A nanobody against the endodeoxyribonuclease RusA

The most distinctive residue at this site is a lysine that projects from a target loop into a cluster of acidic residues on the nanobody's CDR3. The target is RusA from Thermotogota bacterium ADurb.Bin062, possibly just one domain of the protein. All structures and binding outcomes here are computed, and none has been tested experimentally.

Target: MIIEIPDLPPSVNHYFKRSQNGRLYLDAEARAFVELAKICAKQAAKRARWKILPAGNFFYLVIGFEFKNKRFADPNNMLKILIDALEGIVFENDKWCCPMVVSAAITGRKHTKLNVITEFGGRKINE

Starting nanobody, 125 residues: DVQLVESGGGLVQPGGSLRLSCAASGRTFSIYAMGWFRQAPGKEREFVVAILMNIGSGDAVSLEGRFTISRDNAKNTVYLQINSLRPEDTAVYYCASEVDDGDGDGQEPSDYDYWGQGTLVTVSS

In silico complex, binder last:
Amino acid sequence: MIIEIPDLPPSVNHYFKRSQNGRLYLDAEARAFVELAKICAKQAAKRARWKILPAGNFFYLVIGFEFKNKRFADPNNMLKILIDALEGIVFENDKWCCPMVVSAAITGRKHTKLNVITEFGGRKINE
Amino acid sequence: DVQLVESGGGLVQPGGSLRLSCAASGRTFSIYAMGWFRQAPGKEREFVVAILMNIGSGDAVSLEGRFTISRDNAKNTVYLQINSLRPEDTAVYYCASEVDDGDGDGQEPSDYDYWGQGTLVTVSS
């Protein structure tokens, strides 16, 4: 299943802010990305008639990033928020997620392309 | 101590395709990014795209439907596939490399340390 997001995940270091009463909440950039990623994932899942992957089922999350310029967050931190945004839509539990960054290019735009793969070489991963 | 050699340029008809190659040699371990610039007649050299050499496997990235960049790590080679060629794509295409991460945005010629001699792409009108 292909999911296309017209933005990039922010760094984990910008994930939370404290309010005046001390409560933790997502900073505005992190919240905006998570909302967009969820919308894109839900739309892709609807078009593909995707069934949420139950816990205990390995899958590859194949990832391609397009950067506006080389001022981008650490890709490892970008993966954390991206995977968290897809939980409950694409898969039940991130323990079974095998993320793979396969491309990273400076193209002048922010874009994240995902391919959720449950088969490799014509075989189902969980067989 | 990095050398870059472009190839794959030529004369093509509108709607045709070309695959440009850039082979790197020398201290290729030190390369942070490889990219493509182009210079049309009478214009400044402009950024096309760059690929990071130390992130991901180098799988193909399509740029808005006509351009695809990829790399072959075993050959230290970057490719630019240009489809649906138009007369405005006529230019000298330059490969460039950045050694070590600098302070620039990665989109200006001054951000790149080593350059190839260029390969001419001509799209007939």

Residues are numbered sequentially along each chain, not by an antibody scheme. The lysine is target K70, in a loop running from K68 to F72. Nearby, the binder's CDR2 forms backbone hydrogen bonds with target V102, A104 and I106, along a strand, and reaches toward target F67, F72 and P75. Every mutation is in the binder, and each mutant is compared with the baseline, the best design up to that point.

1. G104->W and D105->Y alter CDR3. G104 only grazes target K70, while D105 rests on target N69, pairs its backbone with K70 and forms a salt bridge with R71. This form of the binder is predicted to grip the target far less tightly, and the baseline stays. No reliable pose emerges. Tyrosine cannot keep the salt bridge, and two bulky rings may crowd the loop, but their effects cannot be separated.

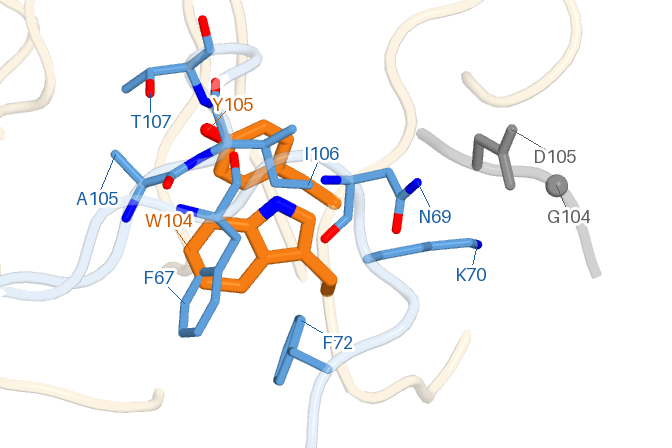
D105->Y and G104->W overlaid on the earlier pose near target N69, K70 and F72, with old side chains gray, new ones orange and target residues blue. Throughout, dashed lines are the polar contacts of just the one model drawn; the text counts only contacts that most of the models share.

2. D101->E lengthens an acid that forms a salt bridge with target K70, and G106->P replaces a glycine that brushes the same lysine. With this pair, the modelled complex seems much more loosely bound, so neither is kept. The binder has no dependable placement. Since glutamate preserves the charge, I suspect the proline, which restricts the backbone, though the longer acid could also matter.

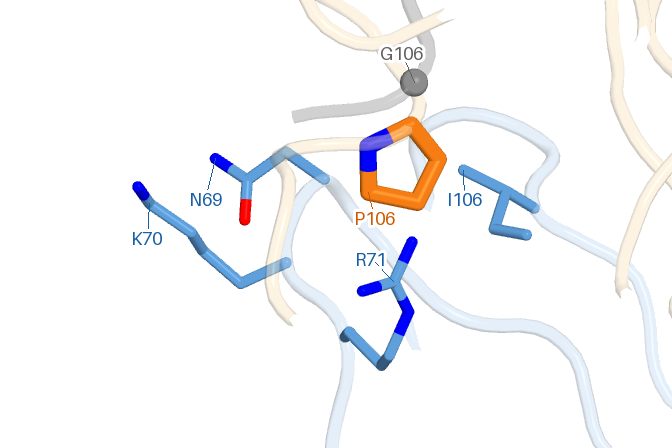
G106->P beside target N69, K70, R71 and I106.

3. A33->L enlarges a CDR1 residue with no steady target contact, and S57->N changes a CDR2 residue that hydrogen-bonds to the backbone of target V102. The pair appears beneficial to predicted binding and becomes the baseline. L33 now packs against target I106, while N57 keeps the backbone pairing but loses serine's additional hydrogen bond. Binder L52 gives up target I106, and binder I55 gives up target F72. Leucine's new hydrophobic contact is a plausible source of the gain, although it is not tested alone.

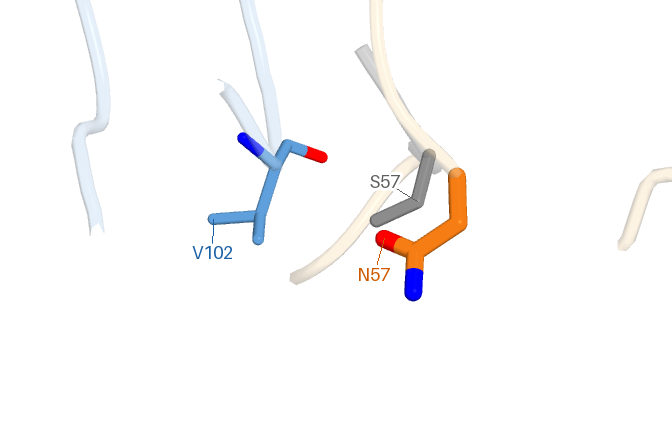
S57->N next to target V102.

4. I51->L, G102->R and D103->E come together. I51 lightly touches target A104 and A105, and the backbones of G102 and D103 hydrogen-bond to target K70 and R71, respectively. This form is expected to grip about as tightly as the baseline, which is retained. L51 packs on target A105, R102 keeps the bond to K70, and E103 loses the R71 bond and merely skims K70. Position 102 probably tolerates arginine because its contact runs through the backbone.

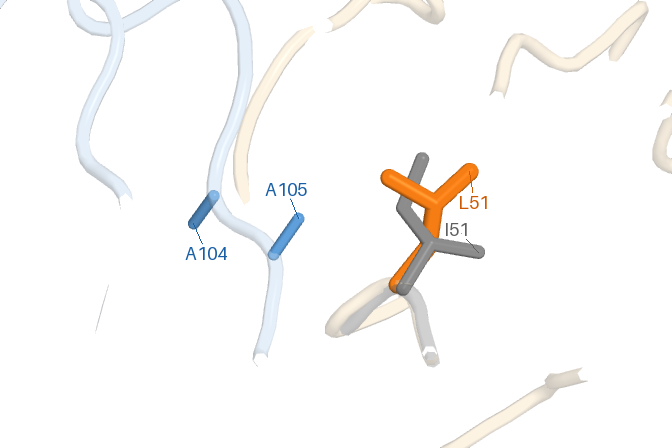
I51->L facing target A104 and A105.

5. L52->V shortens a CDR2 residue that lies against target F67, F72 and A104 and pairs its backbone with A104. It comes with G104->T, at a glycine whose backbone now bonds to target R71, and G106->N, at the glycine brushing K70. With these, the computed complex seems far more loosely bound, and all are dropped. No convincing pose is found. Valine may fall short of the phenylalanines, but replacing two flexible glycines could also be responsible.

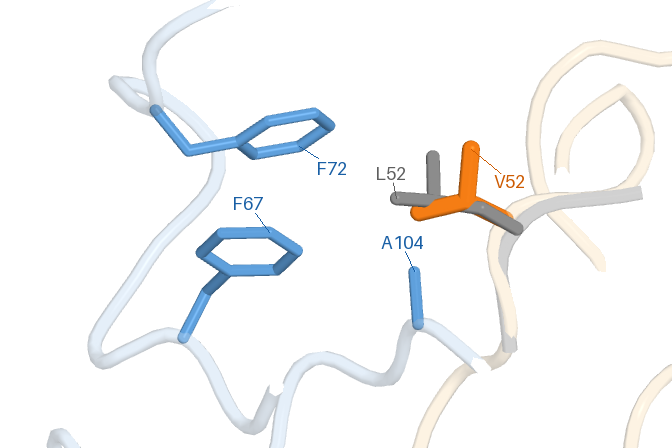
L52->V among target F67, F72 and A104.

6. L33->K replaces the leucine on target I106, and L52->I reshapes the one on target F67, F72 and A104. The combination appears highly detrimental to predicted binding and is discarded. The model cannot place it with confidence. Lysine would bring a charge to a hydrophobic contact. Isoleucine, like valine, branches close to the backbone, which may suit position 52 poorly, though neither is tried alone.

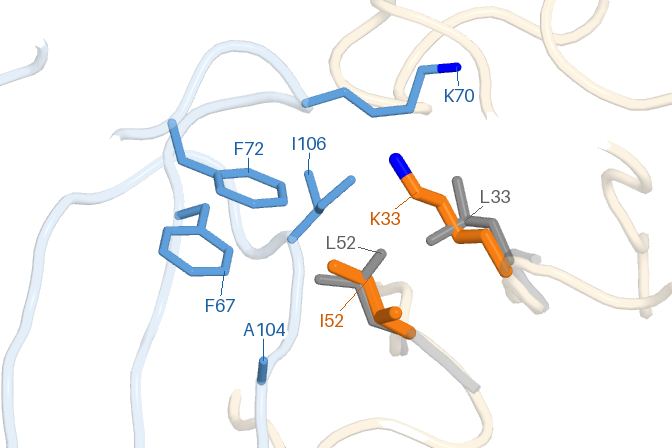
L52->I and L33->K overlaid on the earlier pose near target F67, F72, A104 and I106.

7. E98->Q neutralizes an acid that forms a salt bridge with target K70, and G104->D adds an acid where the backbone bonds to target R71. This form is predicted to hold the target about as tightly, leaving the baseline unchanged. Q98 still hydrogen-bonds to K70, and D104 packs against that lysine and makes its own salt bridge. Binder Y32 also meets K70, and binder D103 forms a salt bridge with R71. The relocated charge seems to compensate, and position 104 evidently need not be glycine.

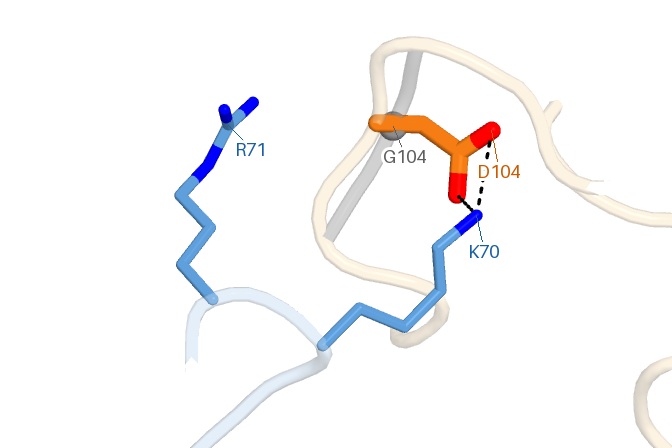
G104->D beside target K70 and R71.

8. M34->I, I55->F and Q107->I span all three CDRs. M34 has no steady target contact, I55 sits on target P75 and A104, and Q107 touches target N69 and I106 while hydrogen-bonding to the backbone of K68. With these, the modelled complex seems more tightly bound, and this mutant becomes the baseline. F55 adds target F65, F67, F72, M78 and V101 to isoleucine's contacts. I34 stays off the target, and I107 keeps only N69. Binder A50 and N57 gain packing on target I106 and V102, respectively. Fuller occupation of the hydrophobic pocket is the likeliest explanation, though the mutations are not separated.

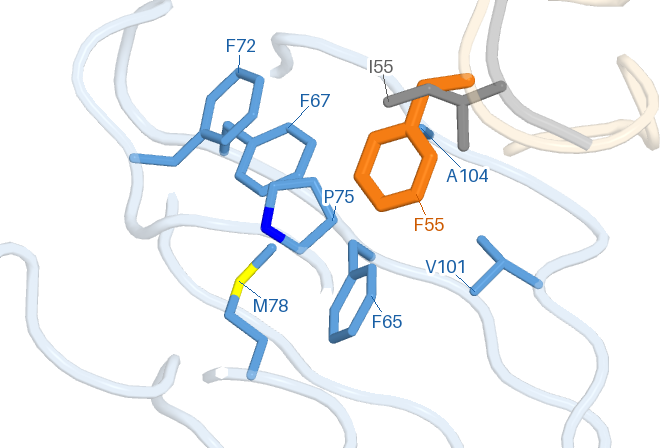
I55->F surrounded by target F65, F67, F72, P75, M78, V101 and A104.

9. A50->V enlarges a residue that both packs on target I106 and pairs with its backbone, and I107->V trims the one on target N69. Together they appear severely detrimental to computed binding, so the baseline stands. There is no trustworthy pose to inspect. A branched side chain at 50 may lack room where the two backbones meet, but that is an inference.

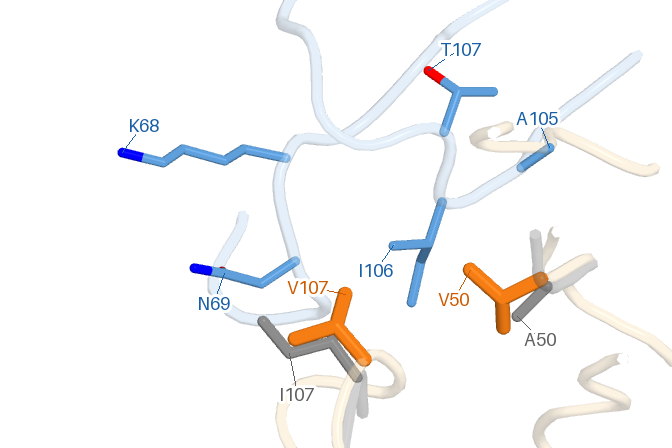
I107->V and A50->V overlaid on the earlier pose near target K68, N69, A105 and I106.

10. I51->V shortens the residue grazing target A104 and A105, and F55->Y adds a hydroxyl to the ring in the hydrophobic pocket. This form is expected to grip about as tightly, and is not adopted. V51 makes the same light contacts. Y55 keeps target F65, P75, V101 and A104 but loses F67, F72 and M78. The ring may shift to accommodate its hydroxyl, though the contacts do not explain why this costs so little.

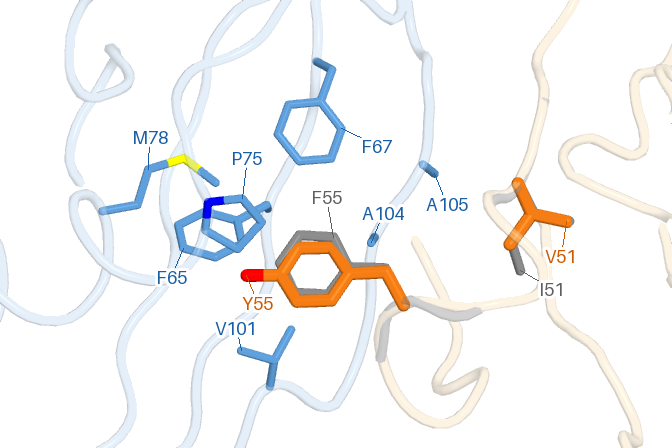
F55->Y and I51->V with target F65, F67, P75, V101, A104 and A105.

11. F55->M puts a flexible chain in place of that pocket-filling ring, and D103->Y replaces an acid whose backbone bonds to target R71. With both, the predicted complex seems more tightly bound, giving a new baseline. M55 keeps all of phenylalanine's partners except target M78, Y103 keeps the backbone bond, and binder L52 gains target A105. Methionine may mould itself to the pocket more easily, but the tyrosine could contribute too.

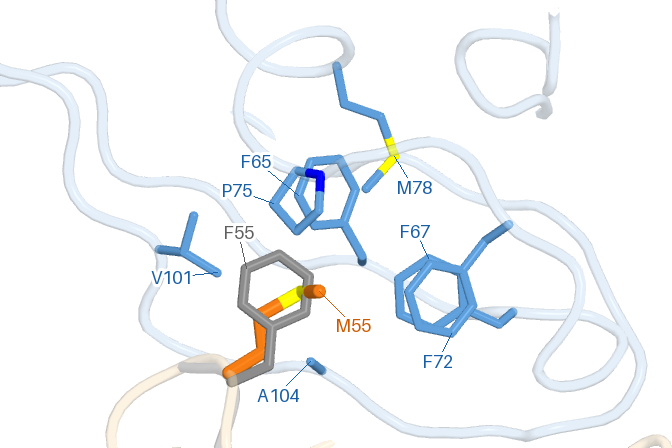
F55->M among target F65, F67, F72, P75, M78, V101 and A104.

12. I51->S, D101->V and I107->A change, in order, the light contact with target A104 and A105, a salt bridge with target K70, and the packing on target N69. The set appears detrimental to modelled binding and is not kept. S51 still grazes the alanines, but the new valine hardly touches K70 and A107 has no steady contact. Binder A50 and L52 lose their packing on target I106 and A105, respectively. The missing charge pair and thinner packing probably both count.

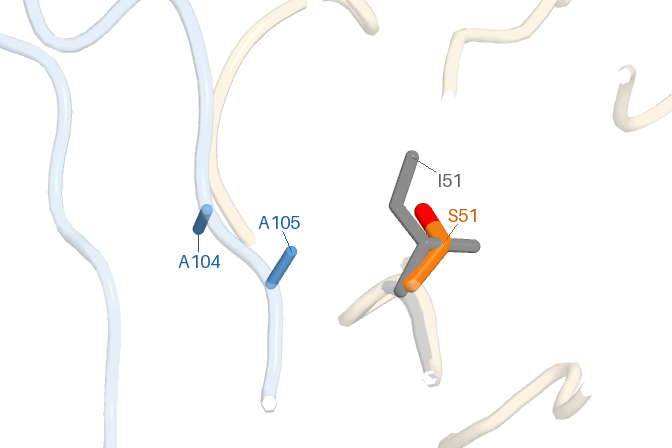
I51->S facing target A104 and A105.

13. G58->S changes a glycine whose backbone pairs with target V102, and G104->A changes one that now only skims target K70 and R71. This form is predicted to grip far less tightly, and the baseline holds. It yields no reliable pose. Because 104 accepted aspartate earlier, I lean toward position 58, which may need a backbone conformation that comes easily only to glycine.

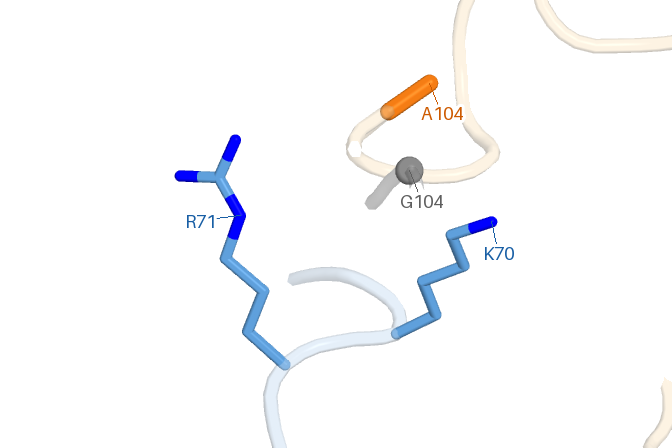
G104->A near target K70 and R71.

14. L33->P replaces the leucine on target I106, and G102->A adds a methyl where the backbone bonds to target K70. With these, the computed complex seems much more loosely bound, and both are rejected. No placement is convincing. Position 102 tolerated arginine, so proline is the stronger suspect: it would remove leucine's reach and could distort the end of CDR1.

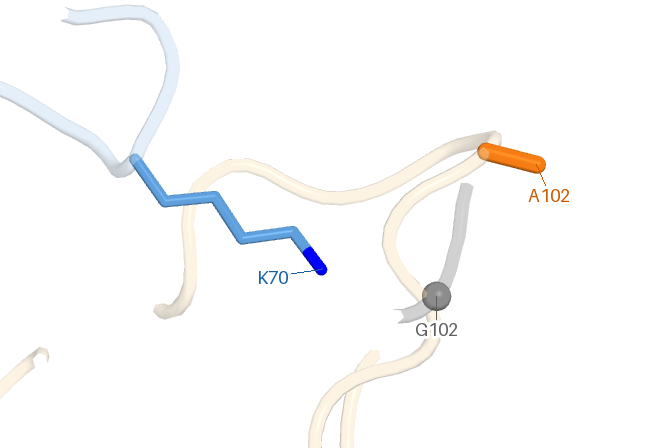
G102->A overlaid on the earlier pose beside target K70.

15. D59->G strips the side chain from a residue that packs on target V102 and pairs with its backbone. D105->R reverses the charge of the residue that contacts target N69 and K70 and forms a salt bridge with R71. The pair appears strongly detrimental to predicted binding, and the baseline remains. The pose is too uncertain to interpret. Arginine would face a positively charged loop, and glycine may loosen CDR2, so either could be responsible.

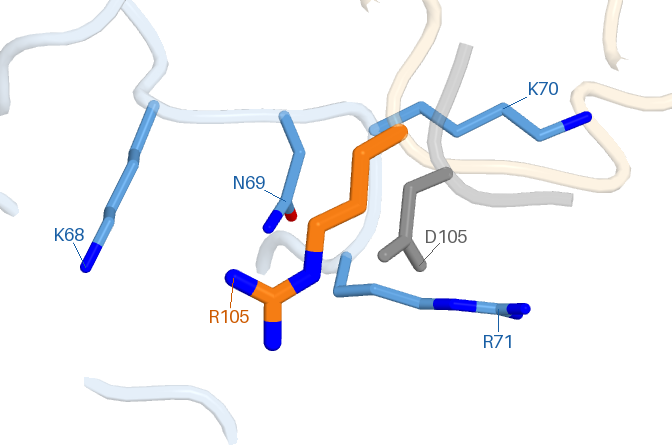
D105->R overlaid on the earlier pose near target K68, N69, K70 and R71.

The best design overall is mutant 11, which differs from the start by A33->L, M34->I, I55->M, S57->N, D103->Y and Q107->I. It is predicted to bind far better than the starting nanobody, although confidence in its interface is only moderate.

Final nanobody: DVQLVESGGGLVQPGGSLRLSCAASGRTFSIYLIGWFRQAPGKEREFVVAILMNMGNGDAVSLEGRFTISRDNAKNTVYLQINSLRPEDTAVYYCASEVDDGYGDGIEPSDYDYWGQGTLVTVSS

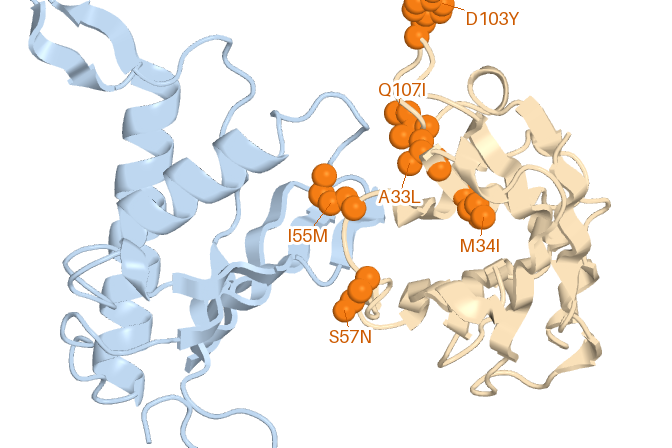
The final complex, with the target pale blue, the binder pale orange and side chains that differ from the start as orange spheres.

The predictions favor a binder that pairs its backbone with the target strand and fills the neighboring hydrophobic pocket. Binder A50, L52 and N57 to D59 provide the pairing with target I106, A104 and V102. Position 55 does best with a large nonpolar side chain, methionine or phenylalanine, against target F65, F67, F72, P75 and V101. Leucines suit 52, beside the phenylalanines, and 33, on target I106. Framework residues F47, V49, V61 and L63 extend the packing, and I107 rests on target N69.

At the basic loop, the predictions favor acids: binder E98 and D101 for target K70, and D105 for target R71. One can be relocated, as with Q98 and D104, while positions 102 and 103 bond through the backbone and accept quite different side chains.

They disfavor branching near the backbone at binder 50 or 52, charge or proline at 33, loss of the acids at 101 or 105, and replacement of G58, D59 or G106. Each of these was tried only alongside other mutations, so they remain provisional cautions.